The target is a bacterial transcriptional regulator of the MucR family, and the sequence used here may be just one domain of it.

Target sequence: MSESSQEDKNREELLGLTSEIVAAHVSNNTVAVGDLPDLIERVYRTLASVGSEQESRSDRPVPAVPAKQSVTPDYIICLEDGKKLKMLKRHLKTAYNLTPEEYRERWGLPPDYPMVSPNYAKQRSKLAKEIGLGTRSRRGGE

The binder is a nanobody, numbered sequentially along its chain rather than by an antibody scheme.

Starting nanobody: QVQLVESGGGLVQAGGSLRLSCAASGSVDEDDIWGWYRQAPGKQRELVAAIFEDGSTGYADSVKGRFTLSRDNAKNTVYLQMNSLKPEDTAVYYCNVFVNRNYWGQGTQVTVSS

Predicted structure:
């Protein structure tokens, strides 16, 4: 029994499909020759991941709530643990050592996904305007 | 529900110092935003200082360099250190915290004599 023989056939099929997709794309779109290897690799990886999507999904973390339901006016629900927070950034740093960018990437969130609840953001903006924070504020200490 | 109690007000001579305290009872945490406002006779209430969730502070131009706002999360208390006080600082000072909405203290009188 040769699993490598079956893998070779699957690889050849994926390469063929990749070639078809890339050829069709470049026939209708300008692609610099220097960009072609990256395009080929990305298409190949995408096709390969479709075939193993269910296995990949079993290895991925499941969010505590659906991402579309995680933002409410008064709090954001952390997808890592289900905690309701006004400020997500500090929680991510202290509990998981994650930056906002890493968190958004981890969960497939848009780049504008908020790190503070909407009502909290409004209050911060209101206070900044009332106090005239057009300049950088210095920390008060302690 | 949150209740705020200000203390530390009083009468002081120009050039002197006072430290105002505002303690919260009820549900507050380190992410809440605190502020001090003041209202002088015949004037509108104005924001004097704010401390934000990350510990950063902002001050009205009229008090920059003289007032310092700090927070003690363990005691759910904020402090306004007021140095180099001037007669124009005379006002009722109100503490504020934003949790899900704004909560206000009853105010403490600060009077600066010349």
């Amino acid at each position: 029994m040769s699993e490598s023989s079956q893998e070779d056939k699957n690889r050849e099929e994926l390469l063929g499909l990749t070639s078809e997709i890339v050829a069709a794309h470049v026939s209708n779109n300008t692609v610099a020759v220097g960009d072609l290897p990256d395009l080929i690799e990305r298409v190949y990886r995408t096709l390969a991941s479709v075939g193993s999507e269910q296995e990949s999904r079993s290895d991925r973390p499941v969010p505590a709530v659906p991402a579309k339901q995680s933002v409410t006016p008064d709090y954001i629900i952390c997808l890592e643990d289900g905690k309701k927070l006004k400020m997500l950034k500090r929680h991510l740093k202290t509990a998981y050592n994650l930056t906002p960018e890493e968190y958004r990437e981890r969960w497939g969130l848009p780049p504008d996904y908020p790190m503070v609840s909407p009502n909290y953001a409004k209050q911060r903006s209101k206070l900044a305007k009332e106090i005239g924070l057009g300049t950088r504020s210095r920390r008060g200490g302690e | 529900q949150v209740q705020l109690v200000e203390s530390g007000g009083g009468l002081v001579q120009a050039g002197g110092s006072l430290r105002l305290s505002c303690a919260a009872s009820g549900s507050v945490d380190e992410d809440d935003i605190w502020g001090w406002y003041r209202q002088a006779p015949g004037k509108q209430r104005e924001l004097v200082a704010a401390i934000f969730e990350d510990g950063s502070t902002g001050y009205a131009d009229s008090v920059k360099g003289r007032f310092t706002l700090s927070r003690d999360n363990a005691k759910n208390t904020v402090y306004l250190q007021m140095n180099s006080l001037k007669p124009e600082d005379t006002a009722v000072y109100y503490c504020n915290v934003f949790v899900n909405r704004n909560y206000w203290g009853q105010g403490t009188q600060v009077t600066v004599s010349s």

The site on the target is largely helical. It offers nonpolar surface at Tyr120, Leu127 and Ile131, positive charge at Arg90 and Arg124, and a polar group at Gln123. Loop residues, including Asp74, Lys86, Met87 and Val116, complete it.

The starting nanobody sets the acidic CDR1 residues 29 to 32 against the target's Lys86 and Arg90, while its Ile33, Phe52, Glu53 and Phe98 lie along the helical surface. All structures and binding outcomes here are computer predictions, not laboratory measurements. Each mutant is made from, and compared with, the best design so far, called the working design.

Q: What happens with tryptophan in place of both Ser56 and Thr57 in CDR2?

A: Predicted binding is about the same, so neither change is kept. Neither original residue has a steady contact with the target. Trp56 only grazes the target's Arg124 and Ala128, and Trp57 finds no lasting partner, so the large rings seem to add little buried surface.

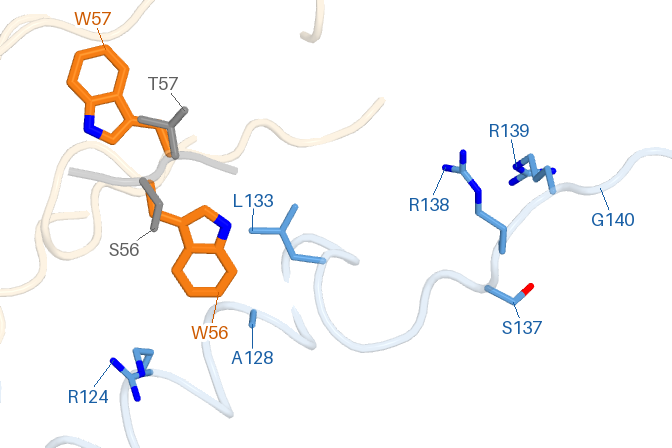
Tryptophans at 56 and 57 are shown with target residues including Arg124, Ala128 and Leu133, with old side chains gray, new ones orange and the target's blue. Dashes in these pictures mark polar contacts in a single prediction; the description keeps to bonds found in a majority of the models.

Q: What about valine in place of Phe52, also in CDR2?

A: The mutant ranks about level, and Phe52 stays. The ring lies against the target's Arg124, Leu127 and Leu133. Valine loses Leu127, but the binder's Ala50 picks it up, which may help a smaller nonpolar side chain suffice.

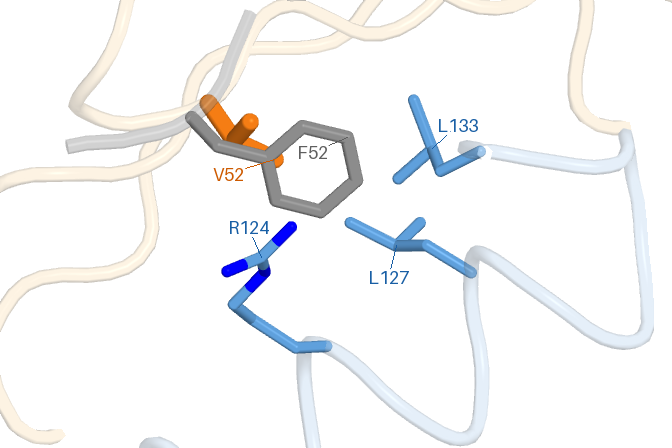
Valine in place of Phe52 is shown with the target's Arg124, Leu127 and Leu133.

Q: How does the design fare with asparagine in place of Asp31 in CDR1 and glutamate in place of Ser56?

A: By the model it is about as likely to bind, and the working design stands. Neutral Asn31 gives up the salt bridge to the target's Arg90, though it still meets Met87 and Tyr120. Glu56 gains a salt bridge to the target's Arg124. The two effects may cancel, or both may be small.

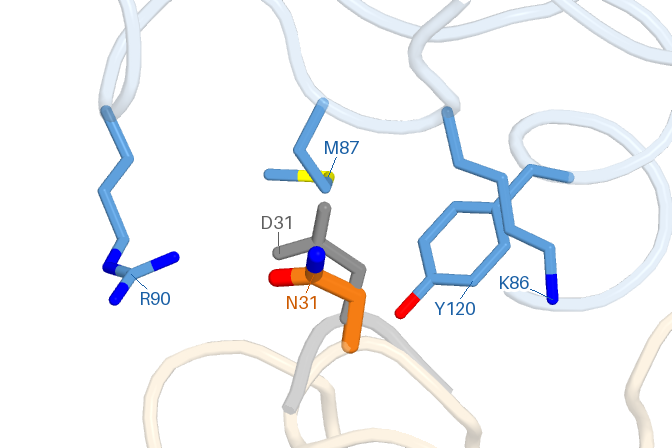
Asparagine in place of Asp31 is shown with the target's Lys86, Met87, Arg90 and Tyr120.

Q: What does methionine in place of Ser56 do?

A: Predicted binding hardly moves, and serine remains. Where serine has no steady partner, methionine merely brushes the target's Leu133. Position 56 appears to lie at the rim of the interface.

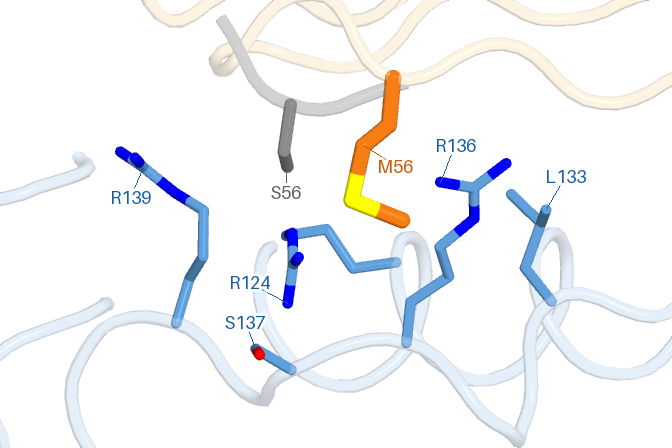
Methionine in place of Ser56 is shown with target residues including Arg124 and Leu133.

Q: What follows from aspartate in place of Asn102 in CDR3?

A: The ranking is essentially unchanged, so the change is dropped. Asn102 forms a hydrogen bond with the target's Gln123, whereas aspartate makes only faint contact. That bond appears to contribute little by itself.

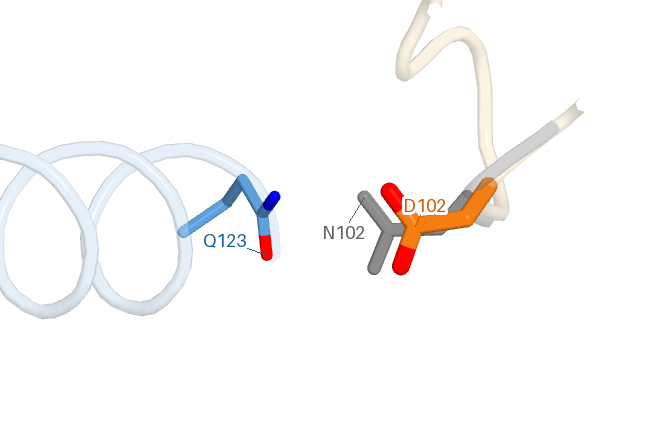
Aspartate in place of Asn102 is shown with the target's Gln123.

Q: What happens with valine in place of Ile33 in CDR1 and leucine in place of Phe52?

A: The mutant ranks lower and is set aside. Ile33 rests against the target's Tyr120, Arg124 and Leu127, and Phe52 shares the last two. Shrinking both may loosen this patch, but the model cannot place the mutant reliably, so its contacts are unknown.

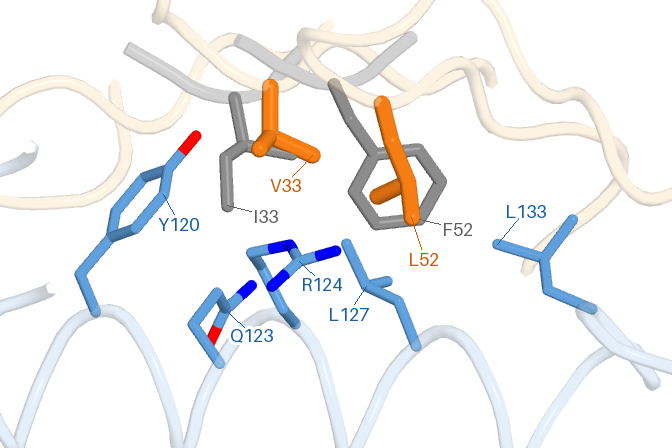
Valine at 33 and leucine at 52 are shown with target residues including Tyr120, Arg124 and Leu127.

Q: What about serine in place of Gly58 in CDR2 and tyrosine in place of Asn102?

A: Predicted binding is weaker, and neither change is kept. Gly58 lightly touches the target's Ile131 and Leu133, and Asn102 bonds to its Gln123. Either larger residue could crowd the interface, but without a dependable pose the cause remains open.

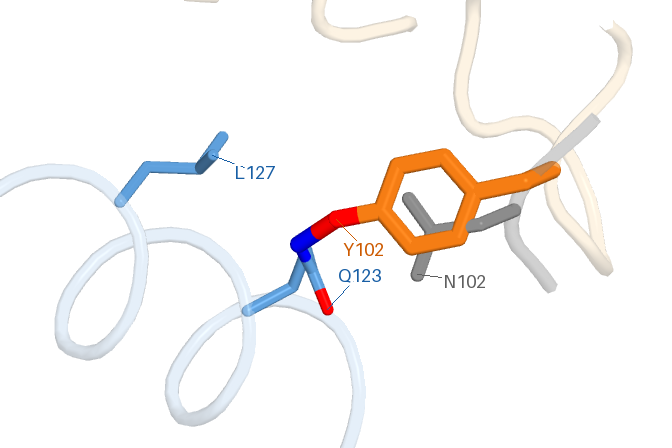
Tyrosine in place of Asn102 is shown with the target's Gln123 and Leu127.

Q: How does the design fare with methionine in place of Glu53 and isoleucine in place of Thr57, both in CDR2?

A: Predicted binding is stronger, and this mutant becomes the working design. Glu53 lies against the target's Met87, Tyr120 and Arg124, with a hydrogen bond to the tyrosine and a salt bridge to the arginine. Met53 gives up both bonds but still touches all three residues, reaches the target's Val116 and adds a backbone hydrogen bond with its Arg90. The hydrogen bond between the binder's Asp31 and the target's Tyr120 goes, and Asp32 forms one instead.

A flexible nonpolar chain plausibly suits these greasy surroundings better than a charge that must shed water. Ile57 has no steady contact, but because the changes come together, neither can be credited alone.

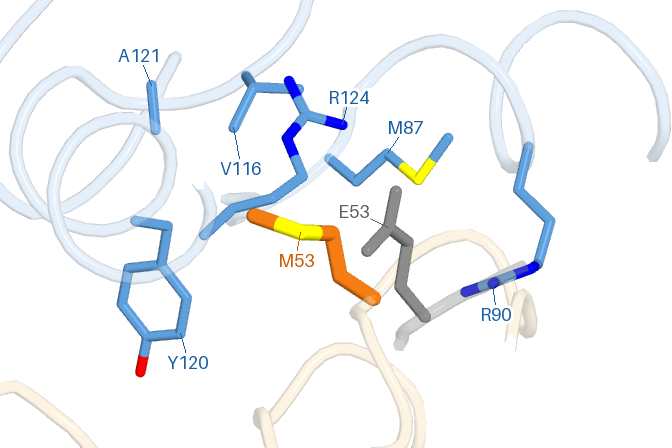
Methionine in place of Glu53 is shown with target residues including Met87, Val116, Tyr120 and Arg124.

Q: What does glutamate in place of Asp32 in CDR1 do?

A: The mutant is much less likely to bind, by the model, and Asp32 stays. Aspartate makes both a salt bridge to the target's Lys86 and a hydrogen bond to its Tyr120. Glutamate keeps the charge but is one carbon longer, so exact reach probably matters. No trustworthy pose emerges to confirm this.

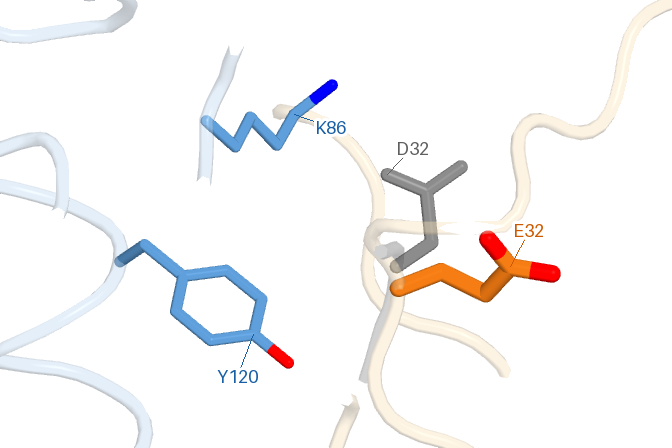
Glutamate in place of Asp32 is shown with the target's Lys86 and Tyr120.

Q: What follows from serine in place of Phe52 and alanine in place of Gly58?

A: It ranks far lower, and both changes are discarded. In the working design, Phe52 covers the target's Arg124 and Leu127, and Gly58 just reaches its Ile131. Small, polar serine could leave the patch uncovered, and alanine could crowd it. The pose is too uncertain to separate these possibilities.

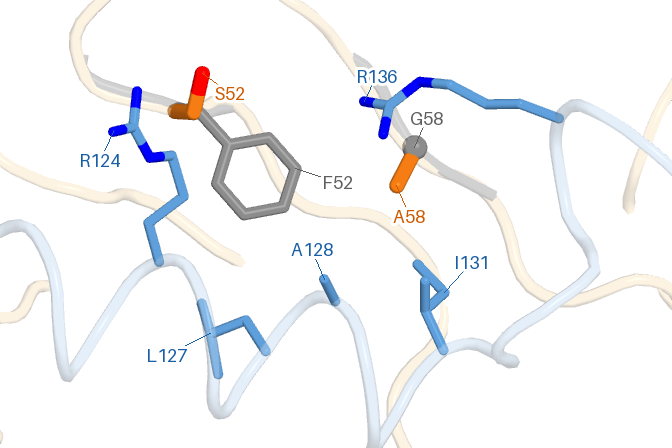
Serine at 52 and alanine at 58, laid onto the earlier design's pose, are shown with target residues including Arg124, Leu127 and Ile131.

Q: What happens with asparagine in place of both Asp32 and Ser56?

A: Predicted binding is much weaker, so the working design is unchanged. Asn32 loses the salt bridge to the target's Lys86 and only skims its Tyr120, while Asn56, like serine, has no steady partner. The pose shifts, and the binder's Met53 leaves the target's Arg90 and Arg124. Since position 56 has tolerated varied residues, the lost charge at 32 is the likelier cause, though it is not isolated.

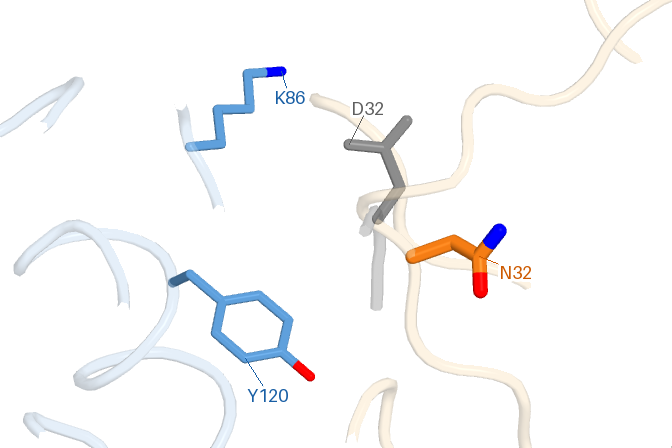
Asparagine in place of Asp32 is shown with the target's Lys86 and Tyr120.

Q: What about asparagine in place of Phe52?

A: By the model, binding becomes less likely, and phenylalanine is retained. Asn52 still meets the target's Arg124 but loses Leu127, which the binder's Ile33 and Ala50 now touch. Valine also lost that contact, in the starting design, without penalty. The trouble may therefore be a polar amide beside nonpolar surface rather than reduced size.

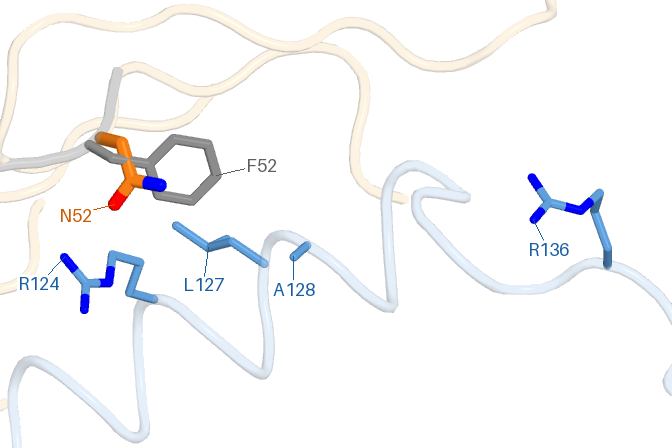
Asparagine in place of Phe52 is shown with target residues including Arg124 and Leu127.

Q: How does the design fare with leucine in place of Phe52 and arginine in place of Tyr59 in CDR2?

A: This pair ranks lower and is not carried forward. Leu52 keeps the target's Arg124 but trades Leu127 for Leu133. Arg59, like tyrosine, grazes the target's Ile131, but loses a faint contact with Thr135. Leucine may fit poorly, or added positive charge may be unwelcome on this basic surface; the contacts do not settle it.

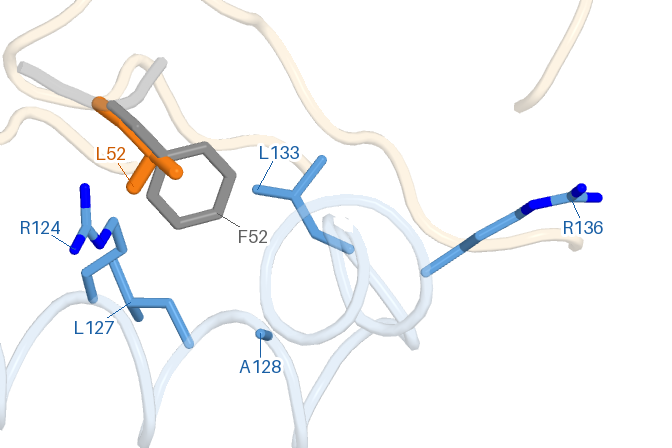
Leucine in place of Phe52 is shown with target residues including Arg124, Leu127 and Leu133.

Q: What does phenylalanine in place of Gly55 in CDR2 do?

A: Predicted binding is much as before, and glycine stays. The ring turns a glancing contact with the target's Arg90 into a fuller one. Aromatic rings often pair well with arginine, but this added contact brings no evident benefit.

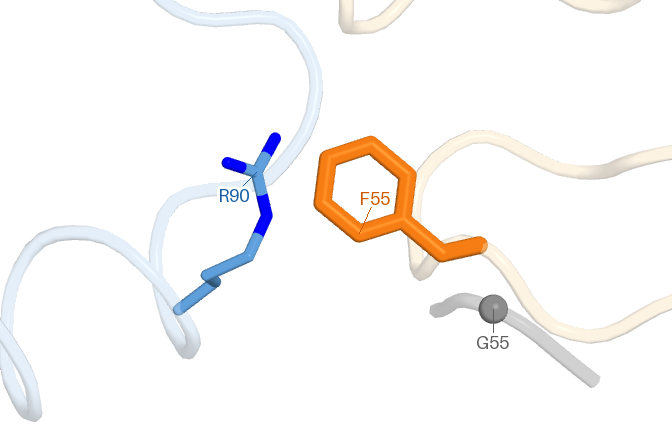
Phenylalanine in place of Gly55 is shown with the target's Arg90.

Q: What follows from aspartate in place of Asn100 in CDR3?

A: The model predicts weaker binding, so Asn100 remains. Asparagine sits against the target's Asp74 and has a backbone hydrogen bond with its Tyr120. Asp100 loses both, although the binder's Val99 takes up a backbone bond to Tyr120. The shapes are so similar that repulsion between the two aspartates is the likely explanation.

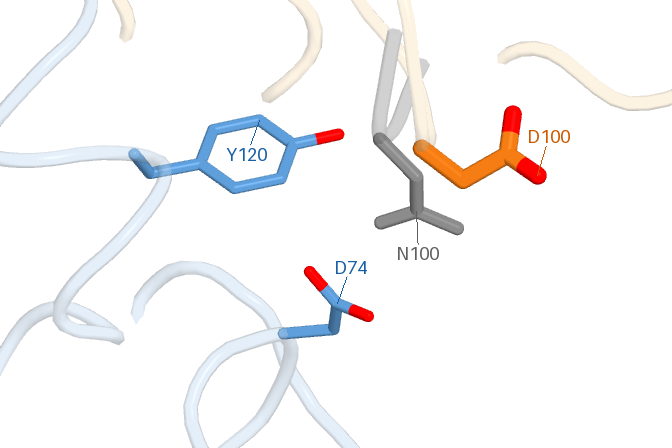
Aspartate in place of Asn100 is shown with the target's Asp74 and Tyr120.

Q: What happens with proline in place of Ile33?

A: The mutant ranks higher and becomes the working design. Ile33 touches the target's Tyr120, Gln123 and Arg124, whereas Pro33 nestles against Tyr120 and Leu127. The binder's Phe52 gains the target's Ala128, and Met53 gains Lys86 while leaving Arg90 and Arg124. Proline's compact ring may fit the nonpolar surface better, and its restricted backbone may steady CDR1 beside Asp32.

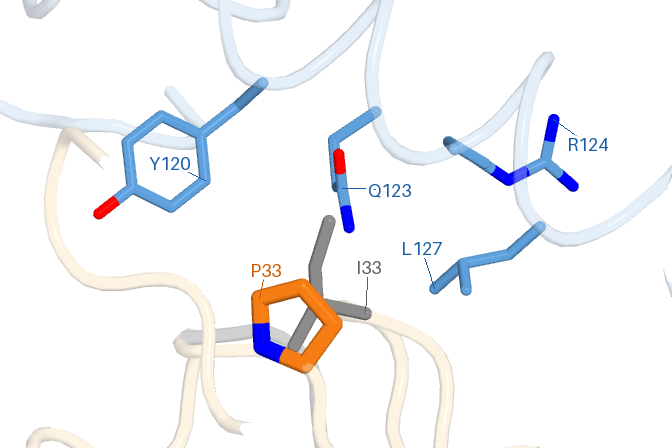
Proline in place of Ile33 is shown with the target's Tyr120, Gln123, Arg124 and Leu127.

The best design overall carries proline in place of Ile33, methionine in place of Glu53 and isoleucine in place of Thr57. It ranks far higher than the start, although the model is only moderately confident of its interface.

Final nanobody: QVQLVESGGGLVQAGGSLRLSCAASGSVDEDDPWGWYRQAPGKQRELVAAIFMDGSIGYADSVKGRFTLSRDNAKNTVYLQMNSLKPEDTAVYYCNVFVNRNYWGQGTQVTVSS

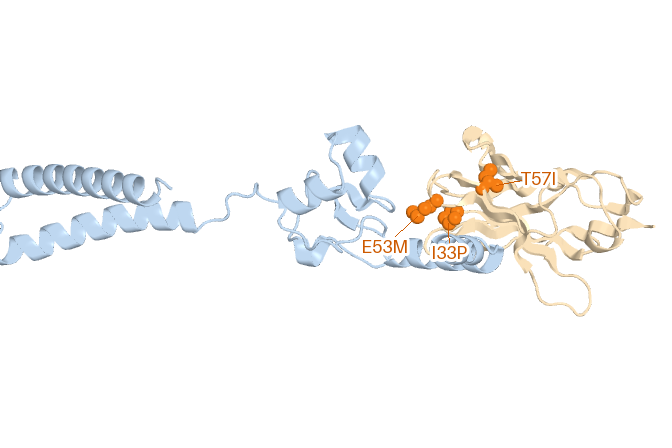
The whole final complex is shown with the target pale blue, the binder pale orange and the side chains that differ from the start as orange spheres.

For this target, the predictions favor nonpolar side chains around its Tyr120 and Leu127. Proline suits binder position 33, and phenylalanine suits 52, where valine was also tolerated in the starting design. Methionine at 53, tested only together with Ile57, spans the target's Met87, Val116 and Tyr120. The binder's Phe98 and framework Leu47 extend the nonpolar cover, though neither was varied.

Among polar residues, the predictions favor aspartate at binder position 32, linking the target's Lys86 and Tyr120, and neutral asparagine at 100 beside the target's Asp74. The binder's Asp29 and Asp31 add salt bridges to the target's Lys86 and Arg90.

They argue against lengthening or, probably, neutralizing Asp32, and against a polar residue at 52 or a negative charge at 100. Enlarging Gly58 deserves caution, though it was tried only in pairs. Extra bulk at 55 or 56 brings no predicted gain.